Substitutions in a nanobody against CutA

The binder covers a patch of the divalent cation tolerance protein CutA, from Sphingobacteriaceae, made of two helical stretches and a loop. Glutamate and lysine side chains lie there alongside hydrophobic ones.

The target sequence, which may be one domain of the protein: MVNVIIYLKKEFKAEELVSFLLSEKLIATASIDENNISYQIHNDRLHKEVYSVITAKTKAVLLNNIIKVVEEKVGADVLINSTPIVGSNKIFDELVKDNTKKN

The starting binder, a 125-residue nanobody (VHH): QVQLVESGGGLVQAGGSLRLACIASGRTFILAITAWFRQAPGKEREFVAAIFRFSTGIYYGESVKGRFTISRDNAKNTVYLQMNRLKPEDTAVYFCAAMLRATKGYYRTESYDFWGQGTQVTVSS

Backbone model:
């Protein structure tokens, strides 16, 4: 199982994207962290970007499908990564299995 | 897998108003852009307005800017076109269209995957 992390700039509607992913059974659950401030150096200057950050729980096998459909809906320049869920309890495993597409 | 049905067309005097509705059915969650196009007799289909589902994007054709307003009601799976200060030049068949991907090509007819049958709008002078 994986966390899928999606970084959306302010012009995007994170709740609409979460609703789409839930309805397609691509993710079991998600949280949205609004006003997440990200920093990087760009051209020797501190660059600041504000995101709505979606963290979704799903099966690892669905990751490539999620990337494809998210890029289709919001554009290919969206930042997406994932992290492994190395362990979980039974109720969490059931939540993911019961609410996601079968292979 | 998506059907689009337009309503609200009719005959109206110049200076008047109409509100068109585009009702979507089927797998409507997959639609990224919904738009209105129009076709006057002897002319090509012309872009009128587009609304993005997954962003704040709203765009208008130059000839309708400031007179027409596009909006969306997700609970009803409906996209509206409010047309104010109508002119005889607005006389056309109005088509609802929708597409699966967000793209800069929202003004091109060839980008759209689903089309309604159209509704006639006639503006008398």
């Amino acid at each position: 199982m994986v966390n899928v992390i999606i970084y959306l700039k302010k012009e995007f509607k994170a709740e609409e994207l979460v609703s789409f992913l839930l309805s397609e059974k691509l993710i079991a659950t998600a949280s949205i962290d609004e006003n997440n401030i990200s920093y990087q150096i760009h051209n020797d200057r501190l660059h600041k970007e504000v995101y709505s950050v979606i963290t979704a729980k799903t099966k690892a096998v669905l990751l490539n499908n999620i990337i494809k459909v998210v890029e289709e809906k919001v554009g290919a320049d969206v930042l997406i990564n994932s992290t492994p869920i190395v362990g979980s309890n039974k109720i969490f495993d059931e939540l993911v299995k019961d609410n996601t597409k079968k292979n | 897998q998506v059907q689009l049905v337009e309503s609200g067309g009719g005959l109206v005097q110049a200076g008047g108003s109409l509100r068109l509705a585009c009702i979507a059915s089927g797998r409507t969650f997959i639609l990224a852009i919904t738009a209105w196009f129009r076709q006057a007799p002897g002319k090509e289909r012309e872009f009128v307005a587009a609304i993005f589902r997954f962003s704040t994007g709203i765009y208008y054709g130059e000839s309708v800017k400031g007179r027409f307003t596009i909006s969306r009601d997700n609970a009803k799976n409906t996209v509206y076109l409010q047309m104010n200060r109508l002119k005889p030049e607005d006389t056309a068949v109005y088509f609802c269209a929708a597409m699966l991907r967000a793209t800069k090509g929202y003004y091109r007819t060839e980008s759209y995957d689903f089309w309604g049958q159209g509704t006639q709008v006639t503006v008398s002078s």

Every structure here, and every gain, loss or tie in binding, is a computational estimate rather than a measurement. Residues are numbered sequentially along each chain, not by an antibody scheme. Each step alters the running best, initially the starting design. Substituted residues always belong to the binder, mostly to its binding loops CDR1, CDR2 and CDR3.

1. Ala32 to Trp changes a CDR1 residue that only grazes target Lys73. Is this variant a stronger binder than the running best? Prediction: No, much weaker. The model finds no reliable placement for it on the target. A bulky indole probably cannot fit where a methyl group sits, and the starting design stays.

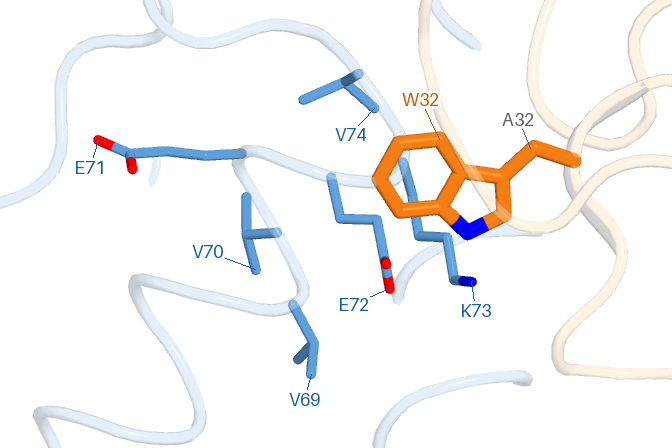
Ala32 to Trp overlaid on the earlier pose near target Glu72, Lys73 and Val74, with the old side chain gray, the new one orange and target residues blue. Each close-up shows one of several predicted models, with close polar atoms joined by dashes; a bond that most other predictions lack is treated as absent in the text.

2. Ser55 to Asp alters a CDR2 residue resting against target Phe12. What is the expected affinity change? Prediction: A large decrease. The variant has no dependable bound arrangement and is dropped. One plausible cause is that the new negative charge sits poorly beside an aromatic ring and near target Glu11.

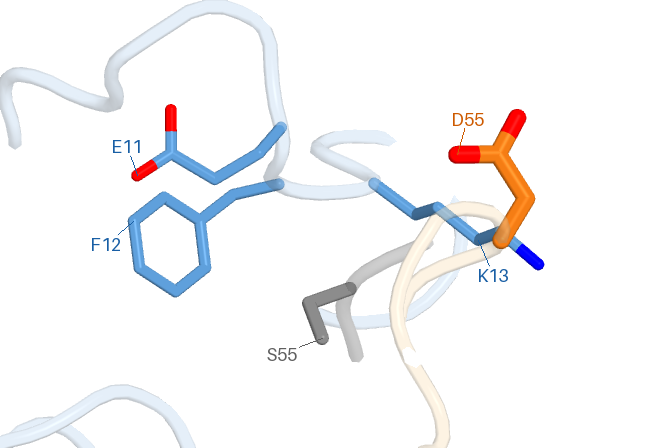
Ser55 to Asp overlaid on the earlier pose, with target Glu11, Phe12 and Lys13.

3. Arg53 to Tyr and Phe54 to Gln come together in CDR2. Arg53 forms a salt bridge with target Glu16. Phe54 makes a backbone-to-backbone hydrogen bond with target Lys13 and nestles among target Glu16, Leu17, Phe20 and Lys73. Is the binder improved by this pair? Prediction: It appears not; binding worsens sharply. No convincing complex emerges. The pair removes both a positive charge and a hydrophobic ring, and either loss could be responsible.

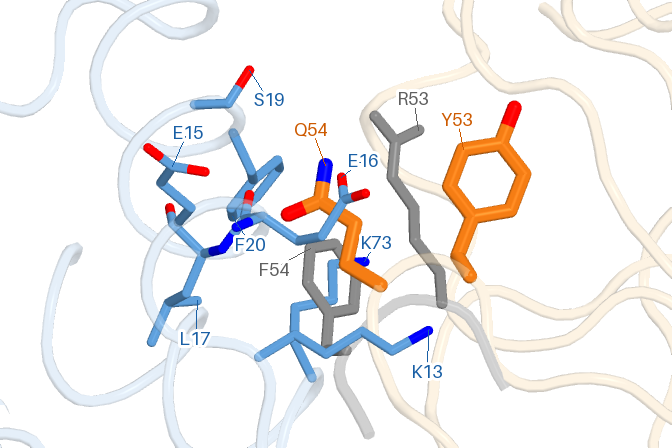
Arg53 to Tyr and Phe54 to Gln overlaid on the earlier pose, with target Glu16, Leu17, Phe20 and Lys73.

4. Arg53 to Ile and Phe54 to Lys replace the same salt bridge partner and the same ring. Does this variant clear the bar of binding at least as well as the running best? Prediction: No, it falls far short. Its position on the target is uncertain. Isoleucine cannot pair with target Glu16, and lysine would bring a charge up to target Leu17 and Phe20, though the two effects cannot be separated.

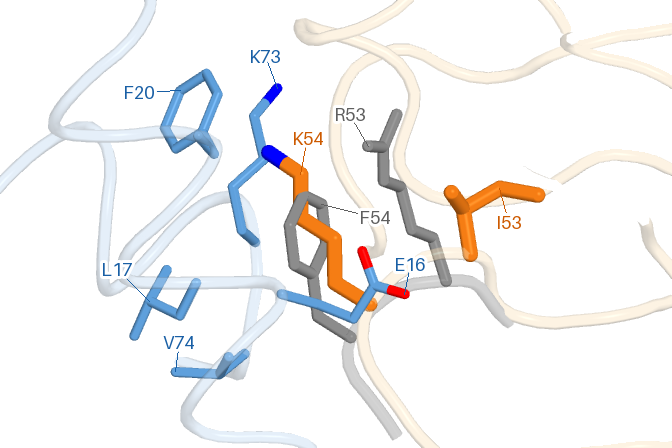
Arg53 to Ile and Phe54 to Lys overlaid on the earlier pose, with target Glu16, Leu17 and Phe20.

5. Arg27 to Ala accompanies Ser55 to Arg. Arg27, in CDR1, forms a salt bridge with target Glu24, while Ser55 touches target Phe12. After these substitutions, how well does the binder bind? Prediction: Probably less well than before. Ala27 makes no lasting contact, while Arg55 lies against target Glu11 and Phe12. The binder's framework Arg72 is no longer close to the like-charged target Lys13, yet the pair still loses. The missing salt bridge is a possible cause, but neither substitution is tested alone.

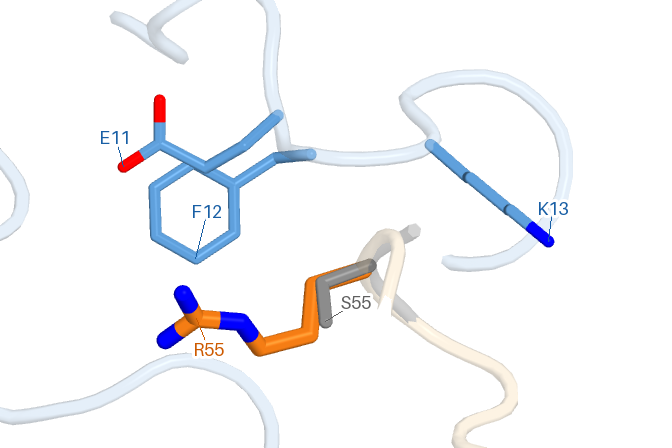
Ser55 to Arg, with target Glu11, Phe12 and Lys13.

6. Phe54 to Tyr adds a hydroxyl to the ring that sits among target Glu16, Leu17, Phe20 and Lys73. Is this variant a stronger binder than the running best? Prediction: No, much weaker. Tyr54 keeps all of those neighbors and the backbone bond to target Lys13, so the contacts do not explain the drop. The hydroxyl may be crowded, or buried without a hydrogen-bonding partner.

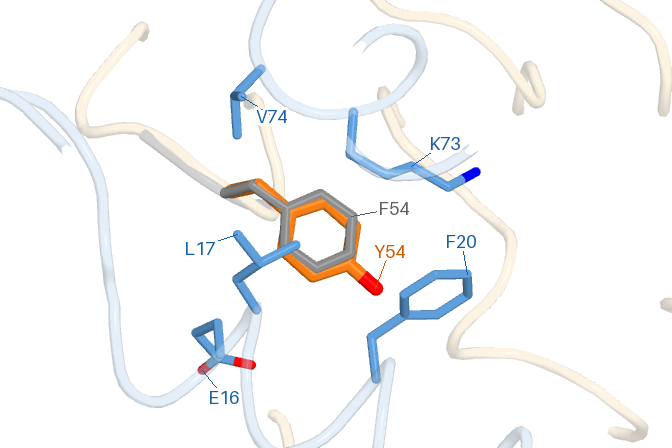
Phe54 to Tyr, with target Glu16, Leu17, Phe20 and Lys73.

7. Arg27 to Ile is combined with Phe54 to Tyr, changing the partner of target Glu24 and the ring beside target Leu17 and Phe20. What is the expected affinity change? Prediction: A large decrease. This time the model cannot settle on a binding position. Tyr54 is already costly alone, and isoleucine's inability to bond with the glutamate may add to the damage.

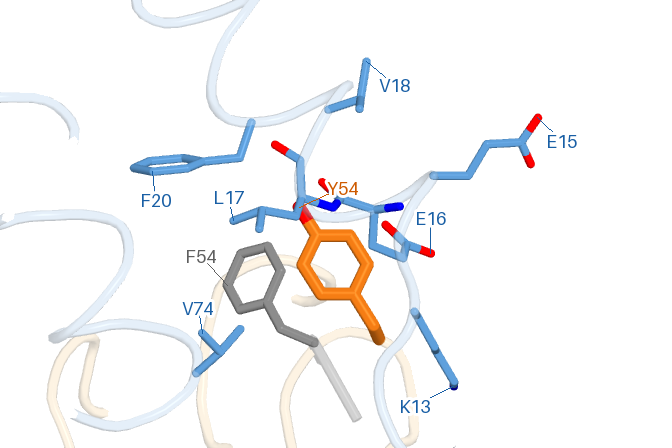
Phe54 to Tyr overlaid on the earlier pose, with target Lys13, Glu16, Leu17 and Phe20.

8. Ile30 to Pro changes a CDR1 residue whose backbone hydrogen-bonds to target Lys73. Is the binder improved by it? Prediction: It appears not; binding worsens greatly. Pro30 keeps that bond and gains contact with target Phe20. However, the Arg27 salt bridge to target Glu24 disappears, as does the packing of binder Phe29 on target Ser23 and of binder Thr56 on target Glu11. Proline's constrained backbone probably reshapes the loop.

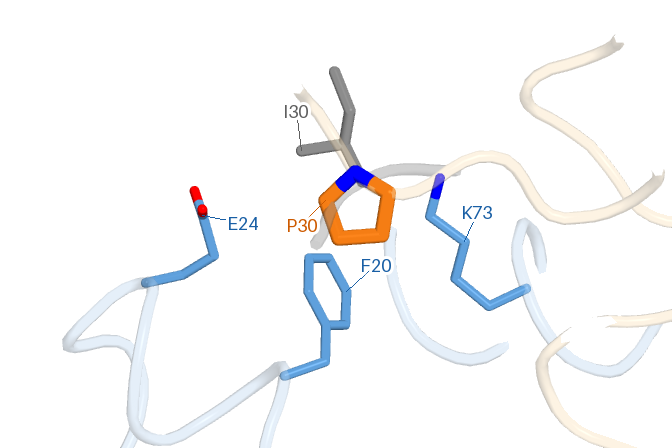
Ile30 to Pro, with target Phe20, Glu24 and Lys73.

9. Phe52 to Leu joins Phe54 to Tyr in CDR2. Phe52 only brushes target Lys13, whereas Phe54 is lodged against both target helices. Does this variant at least match the running best? Prediction: No, it falls far short. Both new residues keep the old contacts. Binder Phe29 gains contact with target Ser19, and binder Thr56 loses a hydrogen bond to the backbone of target Glu11. Tyr54 could account for the result, and Leu52 evidently does not rescue it.

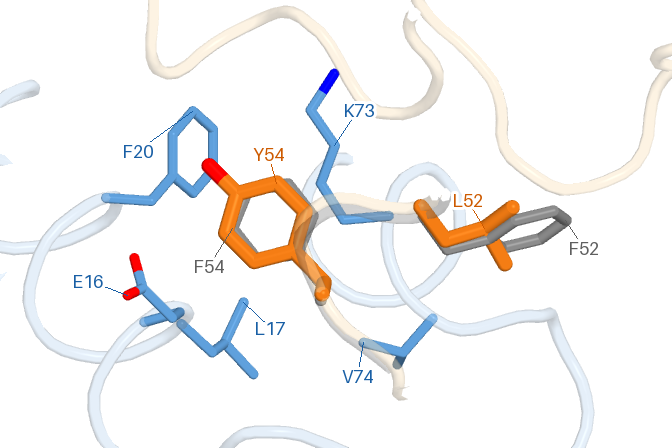
Phe52 to Leu and Phe54 to Tyr, with target Glu16, Leu17, Phe20 and Lys73.

10. Ala102 to Lys lengthens a CDR3 residue that shares a backbone-to-backbone hydrogen bond with target Glu72. After this substitution, how well does the binder bind? Prediction: Probably less well than before. Lys102 keeps the bond, packs against target Val74 and hydrogen-bonds to its backbone, while binder Thr56 stops packing on target Glu11. The added contacts do not pay off, perhaps because it is costly to pin down a flexible, charged side chain.

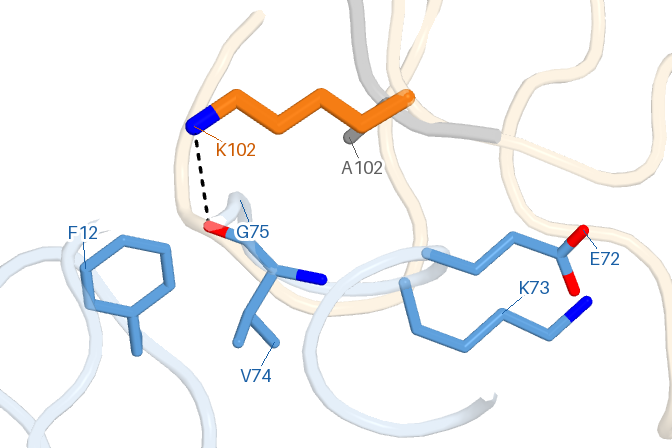
Ala102 to Lys, with target Glu72, Lys73 and Val74.

11. Ser55 to Asn and Thr56 to Val alter adjacent CDR2 residues. Ser55 touches target Phe12. Thr56 packs against target Glu11 and hydrogen-bonds to its backbone through both main chain and side chain. Is this variant a stronger binder than the running best? Prediction: No, much weaker. It yields no trustworthy complex. Valine has threonine's shape without its hydroxyl, so a lost hydrogen bond may contribute, but Asn55 could matter as well.

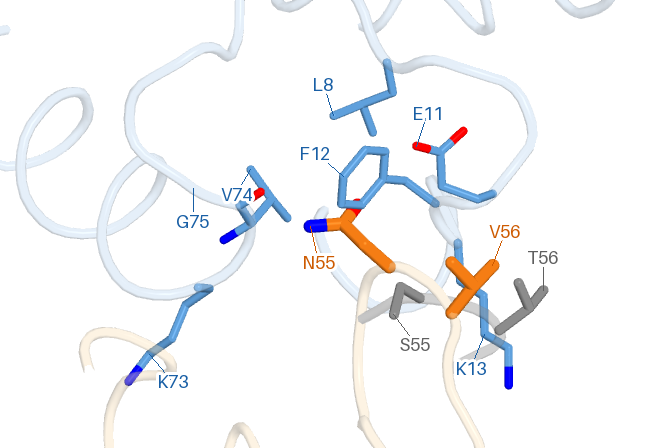
Ser55 to Asn and Thr56 to Val overlaid on the earlier pose, with target Glu11, Phe12 and Lys13.

12. Ser55 to Pro replaces the serine lying against target Phe12. What is the expected affinity change? Prediction: A large decrease. The binder can no longer be placed with confidence. Binder residues 54 and 56 both bond to the target through their backbones, and a proline between them probably disturbs the geometry they need.

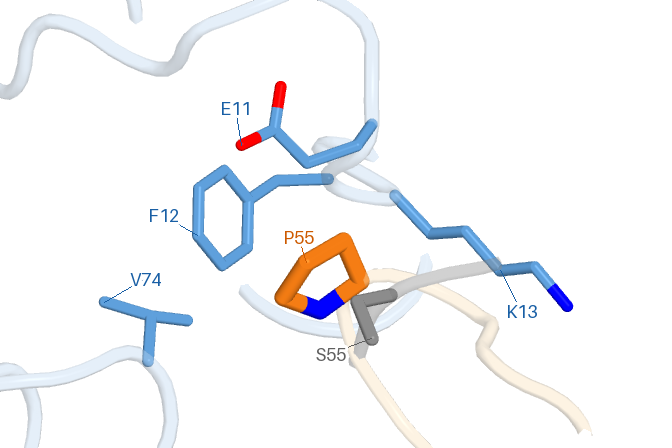
Ser55 to Pro overlaid on the earlier pose, with target Glu11, Phe12 and Lys13.

13. Phe54 to Asp and Ser55 to Met change the residues that meet target Leu17 and Phe20, and target Phe12, respectively. Is the binder improved by this pair? Prediction: It appears not; binding worsens markedly. No clear binding mode remains. Aspartate would put a negative charge in a largely hydrophobic spot beside target Glu16, a likely liability, though the share due to Met55 is unknown.

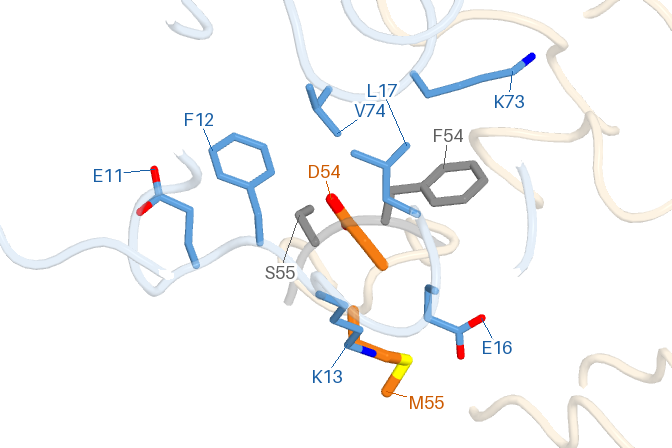
Phe54 to Asp and Ser55 to Met overlaid on the earlier pose, with target Phe12, Glu16 and Leu17.

14. Phe54 to His puts a different aromatic ring at the position next to target Glu16, Leu17, Phe20 and Lys73. Does this variant bind at least as well as the running best? Prediction: No, it falls far short. The modelled complex is unreliable. Imidazole is smaller and more polar than a phenyl ring, which suggests that aromatic character alone is not enough here.

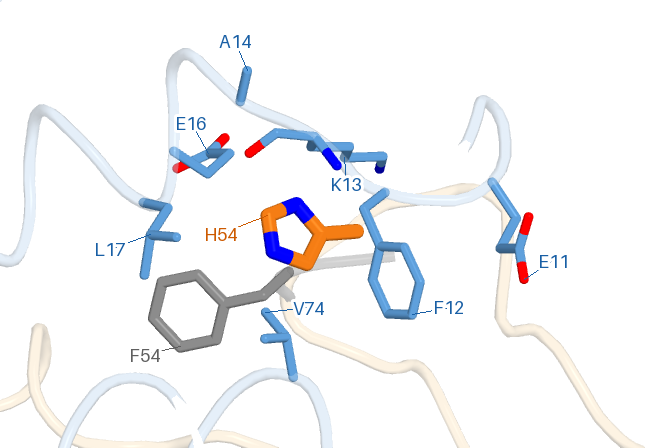
Phe54 to His overlaid on the earlier pose, with target Lys13, Glu16 and Leu17.

15. Arg27 to Asn is paired with Ser55 to Lys, replacing the salt bridge partner of target Glu24 and the neighbor of target Phe12. After these substitutions, how well does the binder bind? Prediction: Probably about as well as before. Asn27 hydrogen-bonds to target Glu24, and Lys55 still touches target Phe12. Binder Phe29 and Ile30 gain contacts with target Ser19 and Glu24 respectively, while binder Thr56 loses its packing and one hydrogen bond with target Glu11. Gains and losses may cancel, and the starting design remains the running best.

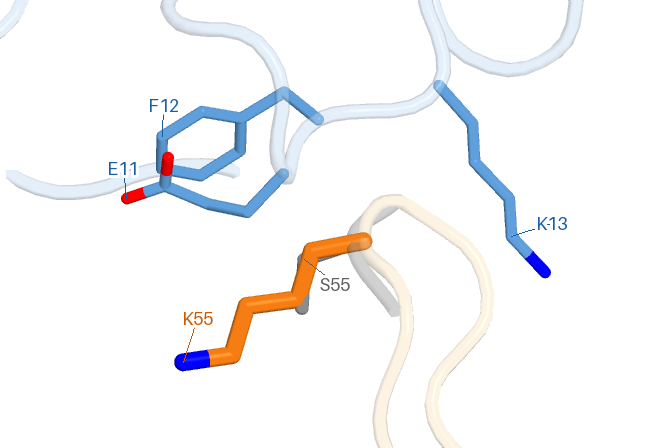
Ser55 to Lys, with target Glu11, Phe12 and Lys13.

16. Phe54 to Leu puts an aliphatic side chain in place of the ring that meets target Leu17 and Phe20. Is this variant a stronger binder than the running best? Prediction: No, much weaker. The model gives it no secure position. Leucine is hydrophobic but smaller and branched, so the site seems to need the size and flat shape of phenylalanine too.

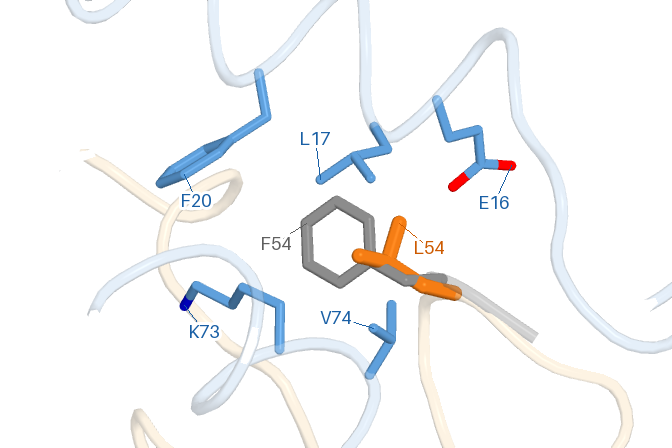
Phe54 to Leu overlaid on the earlier pose, with target Glu16, Leu17, Phe20 and Lys73.

17. Ile30 to Thr comes with Gly105 to Glu. Ile30 bonds to target Lys73 through its backbone, and Gly105, in CDR3, has no persistent target contact. What is the expected affinity change? Prediction: An increase. Thr30 keeps the bond and packs against target Phe20, Glu105 stays out of steady contact, and binder Thr56 stops packing on target Glu11. Threonine may reach Phe20 without the distortion suspected for proline, or Glu105 may act indirectly on its loop. Neither can be credited alone, and both are carried forward in the new running best.

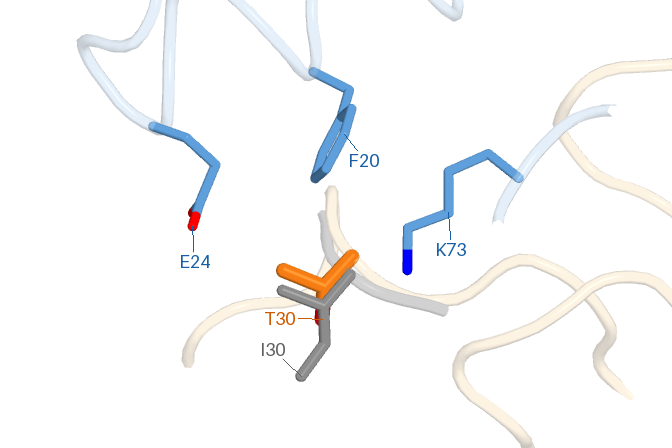
Ile30 to Thr, with target Phe20, Glu24 and Lys73.

18. Phe29 to His changes a CDR1 ring that lies against target Phe20 and Ser23. Is the binder, now carrying Thr30 and Glu105, improved by it? Prediction: It appears so. His29 keeps both contacts and also packs against target Glu24 and hydrogen-bonds to it. Imidazole probably suits this partly polar stretch of helix because it offers both a flat face and a hydrogen bond donor. The substitution is kept.

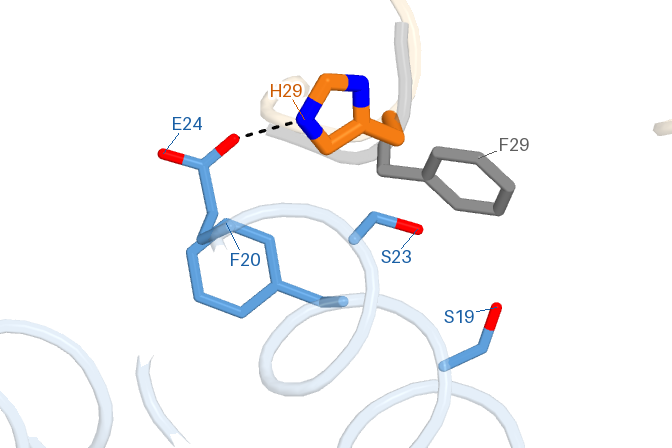
Phe29 to His, with target Ser19, Phe20, Ser23 and Glu24.

The best design overall carries Phe29 to His, Ile30 to Thr and Gly105 to Glu. It is predicted to bind far better than the starting design, with a confidently modelled interface.

Its sequence: QVQLVESGGGLVQAGGSLRLACIASGRTHTLAITAWFRQAPGKEREFVAAIFRFSTGIYYGESVKGRFTISRDNAKNTVYLQMNRLKPEDTAVYFCAAMLRATKEYYRTESYDFWGQGTQVTVSS

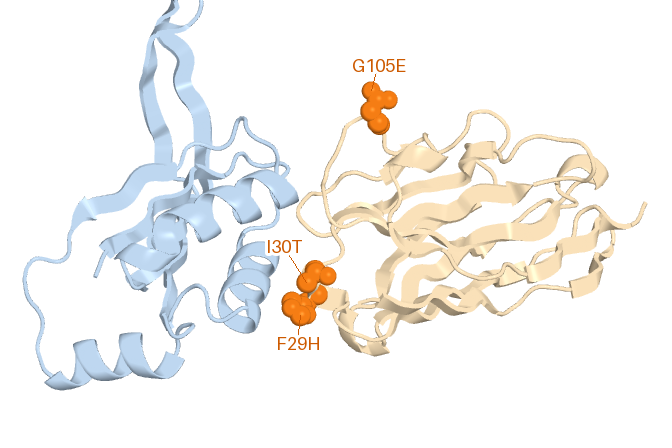
The whole final complex, with the target pale blue, the binder pale orange and the side chains that differ from the start as orange spheres.

The predictions favor, above all, keeping phenylalanine at binder position 54, against target Glu16, Leu17, Phe20 and Lys73. Tyrosine, histidine and leucine each do far worse there, as do pairs containing glutamine, lysine or aspartate. Around it, the best design holds target Glu16 with binder Arg53 and framework Asn74, and the backbone of target Glu11 with binder Thr56. Position 55 is served by serine and tolerates lysine alongside Asn27, but disfavors aspartate and proline.

In CDR1, the predictions favor polar partners for target Glu24: histidine at 29, and arginine, or possibly asparagine, at 27. Threonine at 30 is supported only together with Glu105. In CDR3, binder Leu100 and Ala102 use their backbones to bond with target Lys73 and Glu72 respectively, while binder Arg101 packs against that glutamate. The computed results argue against tryptophan at 32, lysine at 102 and proline at 30, and the last two show that a new contact need not mean better predicted binding.